# Fitting a helical minibinder to a fungal phosphatase

Charged side chains are awkward to bind: they shed water reluctantly, and a partner must offset that cost with well-placed charges, hydrogen bonds or nonpolar contact. This site on a protein-tyrosine-phosphatase from Apiospora posed that problem, mixing arginines, lysines and aspartates with small greasy patches.

Target sequence: MARGKHSKARKPKYTPPKDTEPTQILPYLFVGPRTTTEPSVAAAAGITHIISLGCRPKNDSNDNSTRSDSNAKENKGGGVDNGQRRQMSYHHIGLKDTPHSDLSTAALLVADIIANARHRPSRRRVESEAQGGEMEEEKEGDRDADAKVLVHCIAGVSRSPAVLAYYLMRDEDMSLRDALATIMRARPAIRPNDGFLRQLRELEAGLRGKETLKEVETLPLRTKERMDLLLGLEGEKTSKS

Starting binder, 72 residues: SIKDELGDDLEEAAELDARVMNKYKGDPEFKKLQKQFKKIKRDFENAKDDKEFDKVFDQVEKFRLDMNRFLQ

Predicted structure:
């Protein structure tokens, strides 16, 4: 009596992803497993910032891999940046993948790093009016169009999606359901642990005054069931609110 | 540290395996995943430098993705 005889003969419906390439969530925002931090891979994808959660990025650099293992320490390193002046920024943030880990501290740090990467002025210093002219720094929302941020952990399944979901809620004005759905469309494998899910619901309540995944204590183990839950395919539409 | 971070990941993976174990014990593909995890733990215990720990990180990454595929 084999387990696979019944309905367990279901085949994976996904084409095996190239887990060696960063997965785009937004034009500037990427997620993936540790493998995607390989310097040649990250450079080919145009990544400018690597945020590592609870693990170190691939150590393809030689002695220059003197990256900090603590919070928020930034090192220059790695990529092939021939002819470009911009160097890869590395950020290492501690976060254990356990239900008891405090998500909010890491999530706040990461969201600030992403926001800062996007708001760096890229003005050239071609103007010769250094003192006589006011700077035209009056444009709010000036974005660094070249910034591309990769947020990763070991497998790109729990820590980085949880932190990214917070960022999407705070800075892209998404509900928790929409944030997780957005990430999952790009990377179906994501499944934040139960403690992160609970903390994300609490963070949503604080940011938005309600919970869109109320009473969801566990994301389903099977990917199809998670997709059904997050995409709202059953009868729970956002018709009221 | 790298060793502490990796050890924590291995403990979390072991906890997830226990939940799946109750549901899928006896499944041949799950049994392969369990053997894979046992090898990872052994390689972790034997690792002596950062280069060897980096290889264990790669094994953990692959294991978590293989488990996800199994749970599709």
């Amino acid at each position: 009596m084999a387990r696979g005889k019944h309905s367990k003969a279901r085949k994976p419906k996904y084409t095996p992803p190239k887990d060696t390439e960063p997965t785009q969530i937004l034009p500037y925002l990427f997620v993936g497993p540790r493998t995607t931090t390989e310097p040649s891979v990250a450079a080919a994808a145009g990544i400018t910032h690597i945020i590592s959660l609870g693990c170190r990025p691939k150590n393809d650099s030689n002695d220059n891999s003197t990256r900090s293992d603590s919070n928020a320490k930034e090192n220059k390193g790695g990529g092939v940046d021939n002819g470009q002046r911009r160097q890869m920024s590395y950020h290492h943030i501690g976060l254990k993948d356990t239900p008891h880990s405090d998500l909010s501290t890491a999530a706040l740090l990461v969201a600030d790093i992403i926001a800062n990467a996007r708001h760096r002025p890229s003005r050239r210093r071609v103007e010769s009016e250094a003192q006589g002219g006011e700077m035209e720094e009056e444009k709010e929302g000036d974005r660094d169009a070249d910034a591309k941020v990769l947020v990763h952990c070991i497998a790109g399944v729990s820590r980085s999606p949880a932190v990214l979901a917070y960022y999407l809620m705070r800075d892209e004005d998404m509900s928790l359901r929409d944030a997780l759905a957005t990430i999952m469309r790009a990377r179906p494998a994501i499944r934040p642990n139960d403690g992160f899910l609970r903390q994300l619901r609490e963070l949503e309540a604080g940011l938005r005054g309600k919970e869109t995944l109320k009473e969801v204590e566990t994301l389903p183990l099977r990917t199809k069931e998670r997709m059904d839950l997050l995409l709202g395919l059953e009868g729970e539409k956002t018709s009221k609110s | 540290s790298i060793k502490d971070e990796l050890g924590d990941d291995l403990e979390e993976a072991a906890e997830l395996d226990a939940r799946v174990m109750n549901k899928y014990k006896g499944d041949p593909e799950f049994k392969k995943l369990q053997k894979q995890f046992k090898k990872i733990k052994r390689d972790f215990e034997n690792a002596k430098d950062d280069k060897e720990f980096d290889k264990v990180f790669d094994q953990v990454e692959k294991f978590r993705l293989d488990m996800n595929r199994f749970l599709q």

All structures and outcomes here were computed, and none was checked by experiment. Each candidate was made from, and compared with, the current lead, initially the starting binder. Residues belong to the binder unless marked as the target's.

## The third helix and the end of the first

The first candidate was D27E+D54L. D27, in a loop, had no consistent target contact, while D54, in the third helix, formed a salt bridge with target R34. If tested, this pair would be expected to come out behind the current lead. It could not be placed reliably on the target. Leucine cannot pair with arginine's charge, a plausible cost, though neither swap was tried alone.

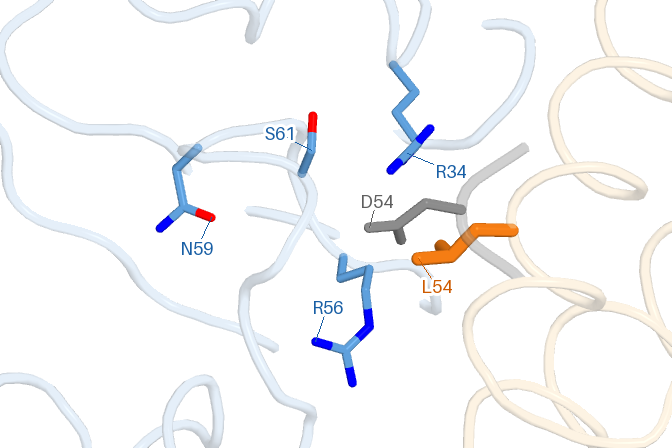
D54L near target R34 and R56, with the old side chain gray, the new one orange and target residues blue. These views use one predicted model apiece and draw its polar contacts as dashes; the text follows the consensus of the predictions, so the two can differ.

D58E+N68D altered two third-helix residues: D58 paired with target R34 and K58, and N68 rested against target A189. Next to the current lead, this variant was predicted to bind far worse, and its position was uncertain. A longer acid may have misaligned the charge pairs, or a new charge may have suited the alanine poorly.

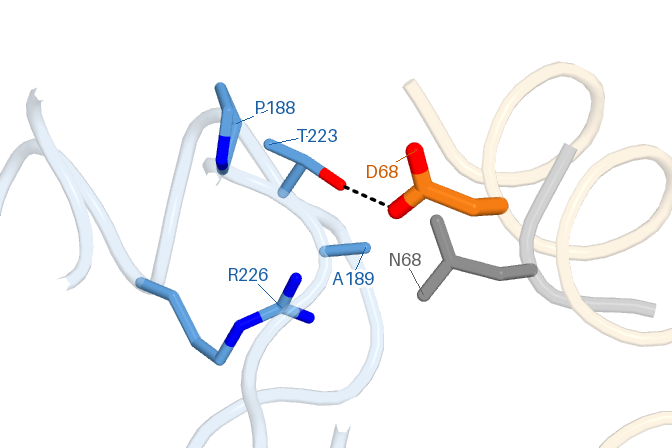
N68D near target P188, A189 and T223.

R19H replaced a first-helix arginine that bridged to target D194 while lying near the like-charged target R191. The binder with this swap was predicted to underperform the current lead badly, and no dependable binding arrangement emerged. Histidine, stiffer and mostly neutral, perhaps could not engage either charged neighbor.

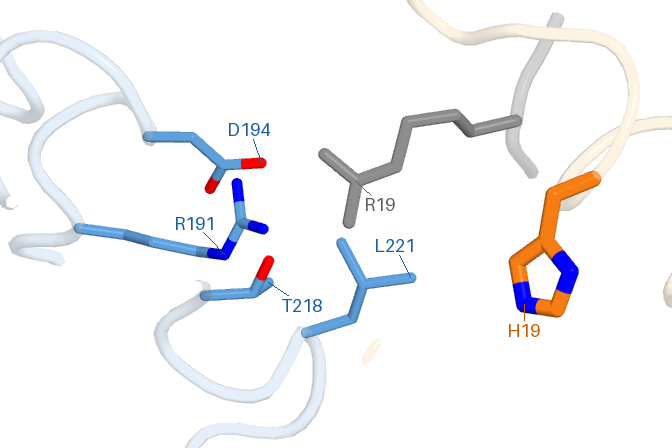
R19H laid onto the earlier design's pose, near target R191, D194 and L221.

F70E replaced a third-helix ring that only grazed target R222. In a test, it would be expected to come out level with the current lead, which was kept. The glutamate formed a salt bridge with target K11, but such peripheral pairs probably gain little over contact with water.

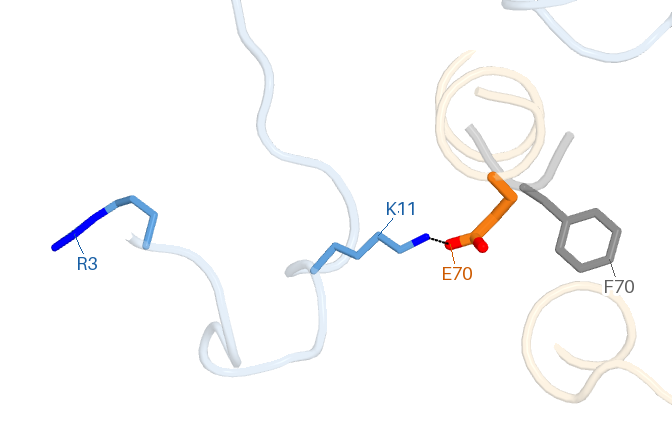
F70E near target R3 and K11.

V60L+E61R changed the middle of that helix. Both old residues touched target I154, and E61 also lay against target P33 and hydrogen-bonded to target T35. Predicted binding was worse than the current lead's, with no trustworthy placement. Either enlarged side chain might have crowded this patch.

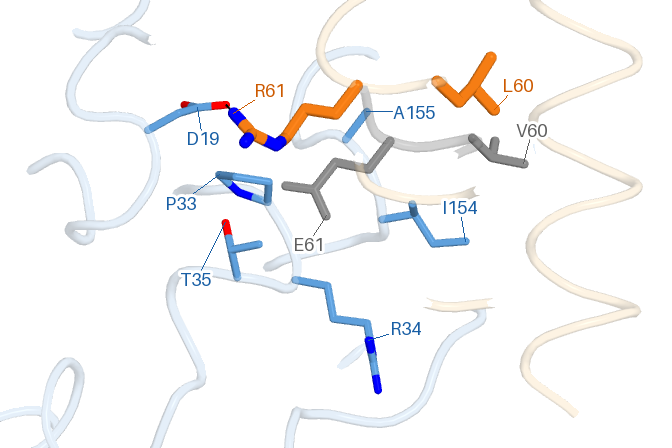
V60L+E61R near target P33, R34, T35 and I154.

## Around target I154 and D97

D9E lengthened a first-helix acid that touched target I154 and formed a salt bridge with target R159. This binder was predicted to outbind the current lead by a wide margin, and replaced it. E9 kept the same partners, so the contacts alone did not explain the gain. Its extra methylene may have let it reach the arginine with less strain.

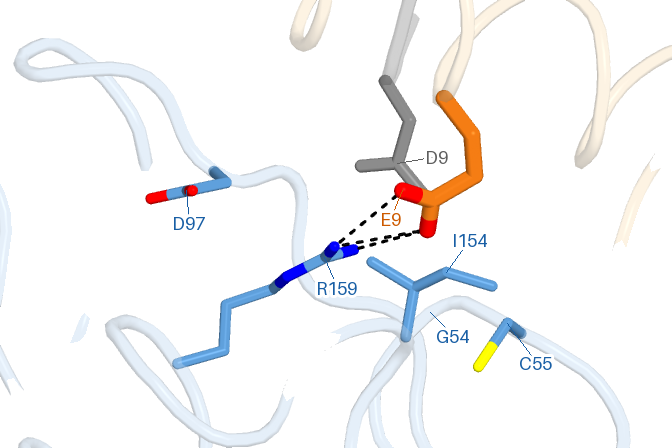
D9E near target D97, I154 and R159.

Next came E12L+F57E. E12 touched target K96, hydrogen-bonded to the backbone of target D97 despite their like charges, and paired with target R159. F57, in the third helix, lay against target R34, C55 and I154. If tested, the pair would be expected to fall far behind the current lead. L12 kept only its contact with target D97. E57 formed salt bridges with target R34 and R56 but left the cysteine and isoleucine, and E5 lost its bridge to target R56. The new charge pairs may have been poor compensation for lost nonpolar contact, although E12L could also have contributed.

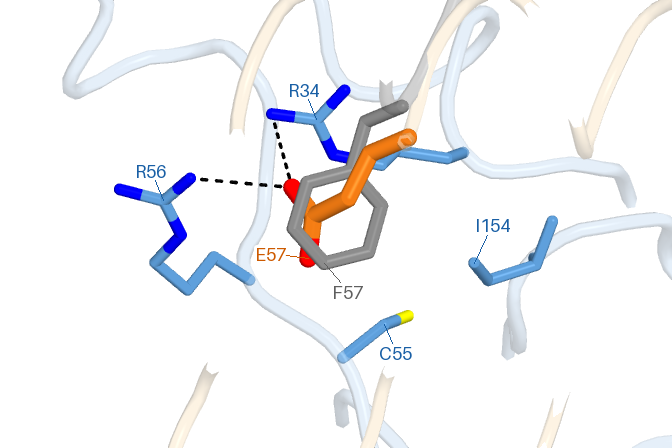
F57E near target R34, C55, R56 and I154.

E61R+L65N revisited the glutamate beside target P33, R34, T35 and I154, along with a leucine touching target D19 and P33. Against the current lead, modelled binding was far worse. R61 formed a salt bridge with target D19 and N65 hydrogen-bonded to it, but the binder shifted, losing bridges that included D58's to target R34. The new partnership may have drawn the helix out of position.

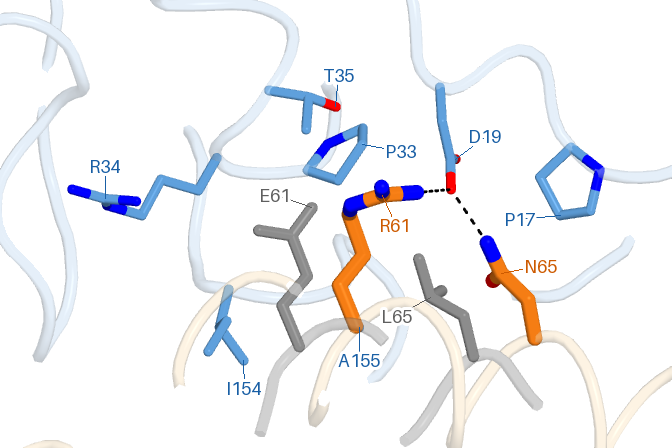
E61R+L65N near target D19, P33 and T35.

S1D+F57D put acids in place of the terminal serine, which brushed target R56, and the ring covering target C55 and I154. This binder was predicted to underperform the current lead severely, and its placement was unresolved. With the earlier F57E candidate, it suggested that an acid suited this greasy spot poorly, though both swaps had companions.

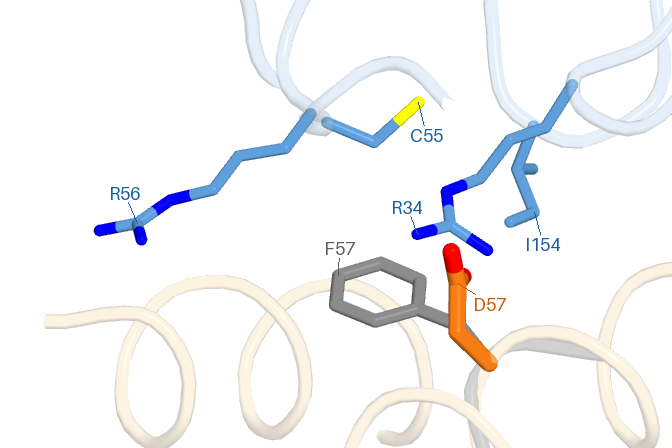
F57D laid onto the earlier design's pose, near target R34, C55 and I154.

D8Y replaced a first-helix acid that lay against target K96 and paired with its charge. In a test, it would be expected to trail the current lead. Tyrosine still touched the lysine, but that salt bridge disappeared, as did E12's with target R159. Whether either loss caused the decline was unclear.

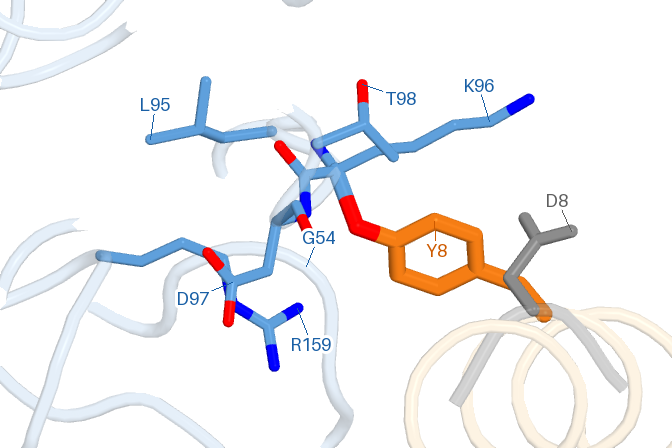
D8Y near target K96, D97 and R159.

E12S+D49E shrank the acid sitting between target D97 and R159, and lengthened a loop residue with no regular target contact. The variant was predicted to bind better than the current lead and took its place. S12 still touched target D97, and E49 remained unengaged. Relief of repulsion between neighboring acids may have outweighed the lost bridges to target R159 and, from E5, to target R56, though the swaps were not separated.

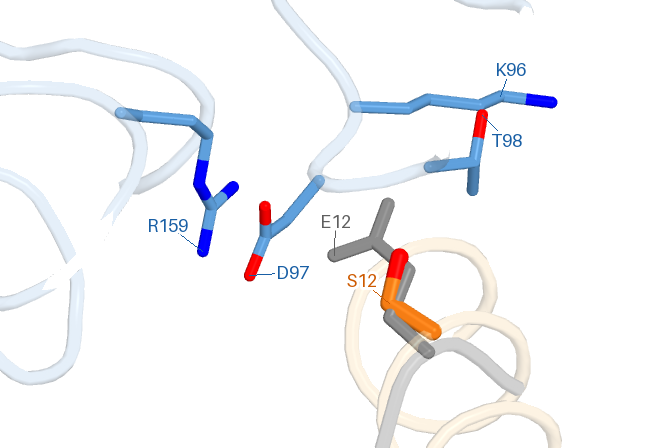
E12S near target K96, D97 and R159.

## The third helix and its tail

F57M+Q72R changed the ring against target R34, C55 and I154, and the terminal glutamine, which hydrogen-bonded to target T223. This binder was predicted to outbind the current lead, and both swaps were carried forward. M57 kept the ring's partners, and E61 gained a hydrogen bond to the backbone of target R34. L71 and R72 made backbone-to-backbone hydrogen bonds with target T223 and K224, respectively. Flexible methionine may have fitted the patch more comfortably while keeping it covered.

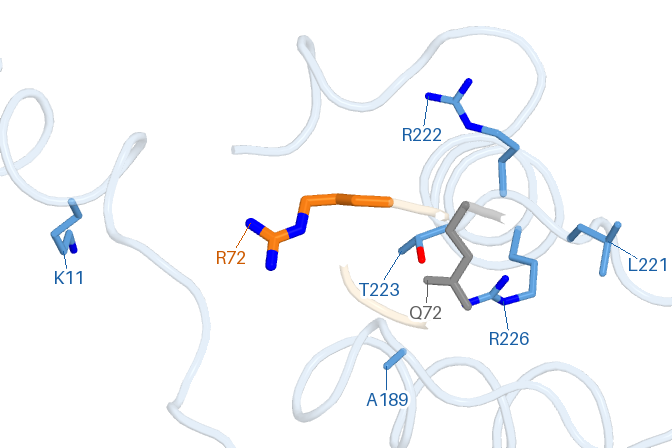
Q72R near target R222, T223 and R226.

R72Q reversed the terminal swap, replacing the arginine whose backbone bonded to target K224. If tested, it would be expected to finish level with the current lead, so R72 stayed. Glutamine hydrogen-bonded instead to target A189, T223 and R226. Since either residue served, F57M was the likelier source of the preceding gain.

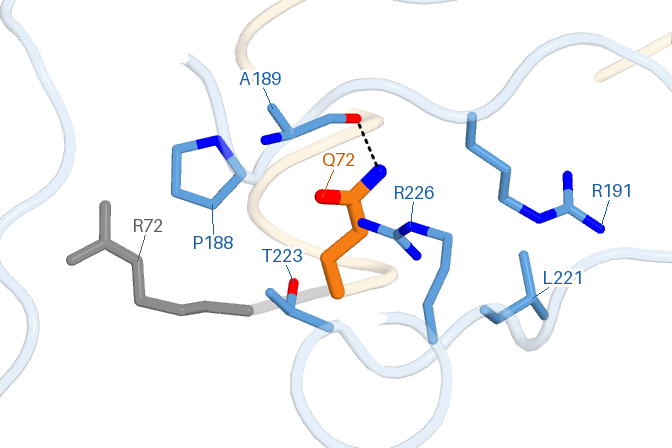
R72Q near target A189, T223 and R226.

D50N+R64L removed two charges. D50 only skimmed target R56, while R64 touched target A155 and paired with target D97, but sat near the positive target R159. Predicted binding was better than the current lead's, and the pair was adopted. N50 had no lasting contact, L64 rested on target A155, and E5 regained its bridge to target R56. Leucine plausibly preserved nonpolar contact while easing repulsion, although D50N may have shared the credit.

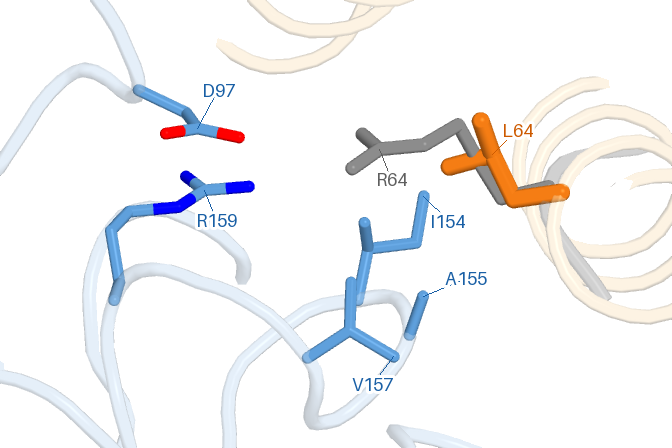
R64L near target D97, A155 and R159.

## Flanking contacts on both helices

R19E+E61S reversed the charge beside target R191, D194 and L221, and shortened the glutamate bonded to the backbone of target R34 and T35. This binder was predicted to match the current lead and was not adopted. E19 paired with target R191 and still touched target L221, while S61 hydrogen-bonded to the backbone of target I154. Each apparently found a substitute partner, though opposing effects could have cancelled.

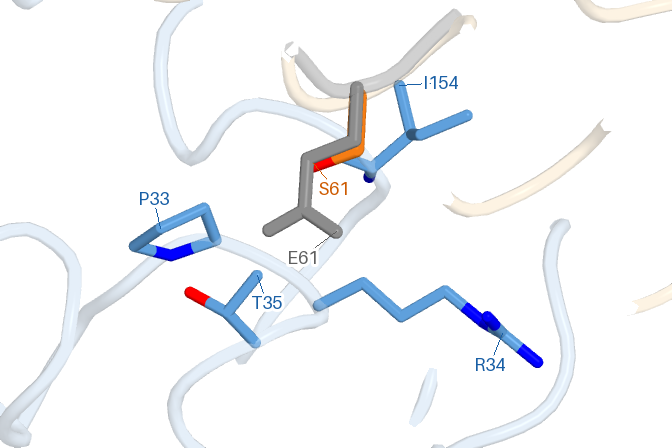
E61S near target P33, T35 and I154.

D58E+L71V changed the acid bridging target R34 and K58, and the leucine whose backbone bonded to target T223. A test would be expected to put it far behind the current lead. E58 kept only the lysine, V71 lost the backbone bond, and M57 slipped away from target C55. Both candidates containing D58E fared badly, casting suspicion on the longer acid without isolating it.

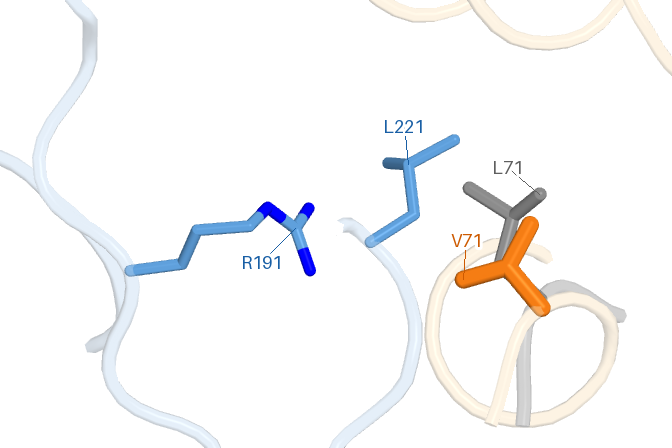
L71V near target R191 and L221.

D8W put another aromatic ring in place of the acid paired with target K96. This variant was predicted to bind about as well as the current lead, which was retained. Tryptophan lay against the lysine, so the salt bridge appeared dispensable. The contacts did not reveal why tyrosine had fared worse in an earlier background.

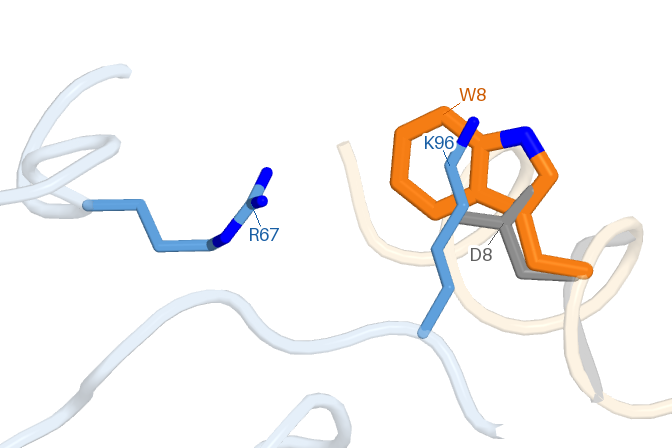
D8W near target R67 and K96.

## What the site asks of a binder

The best design carried D9E+E12S+D49E+D50N+F57M+R64L+Q72R. It was predicted to bind far better than the starting binder, with a confidently modelled interface.

Final binder: SIKDELGDELESAAELDARVMNKYKGDPEFKKLQKQFKKIKRDFENAKENKEFDKVMDQVEKFLLDMNRFLR

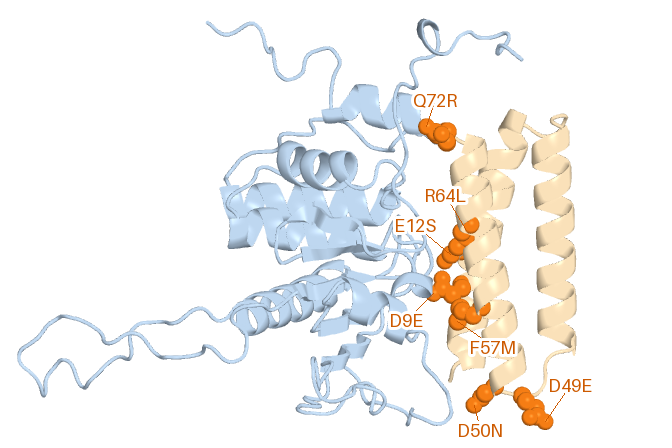
The final complex, with the target pale blue, the binder pale orange and side chains that differ from the start as orange spheres.

The predictions favored two helices meeting around target I154. The clearest preference was glutamate at binder position 9, reaching target R159. Nonpolar M57, V60, L64 and L65 covered target C55, I154, A155 and P33, while small, neutral S12 sat beside target D97. Around them, E5 paired with target R56, D54 and D58 held target R34, and the backbone of L71 met target T223.

Position 19 appeared to suit a flexible charged residue of either sign, but not histidine. Position 61 accommodated hydrogen-bonding glutamate or, alongside R19E, serine. Positions 70 and 72 tolerated the alternatives tried, and position 8 accepted tryptophan, though tyrosine was disfavored.

On evidence from paired swaps, the predictions argued against acids at 57, arginine at 61 and a longer acid at 58. New salt bridges alone did not improve predicted binding, and the favored designs kept the nonpolar center covered while avoiding like charges around target D97 and R159.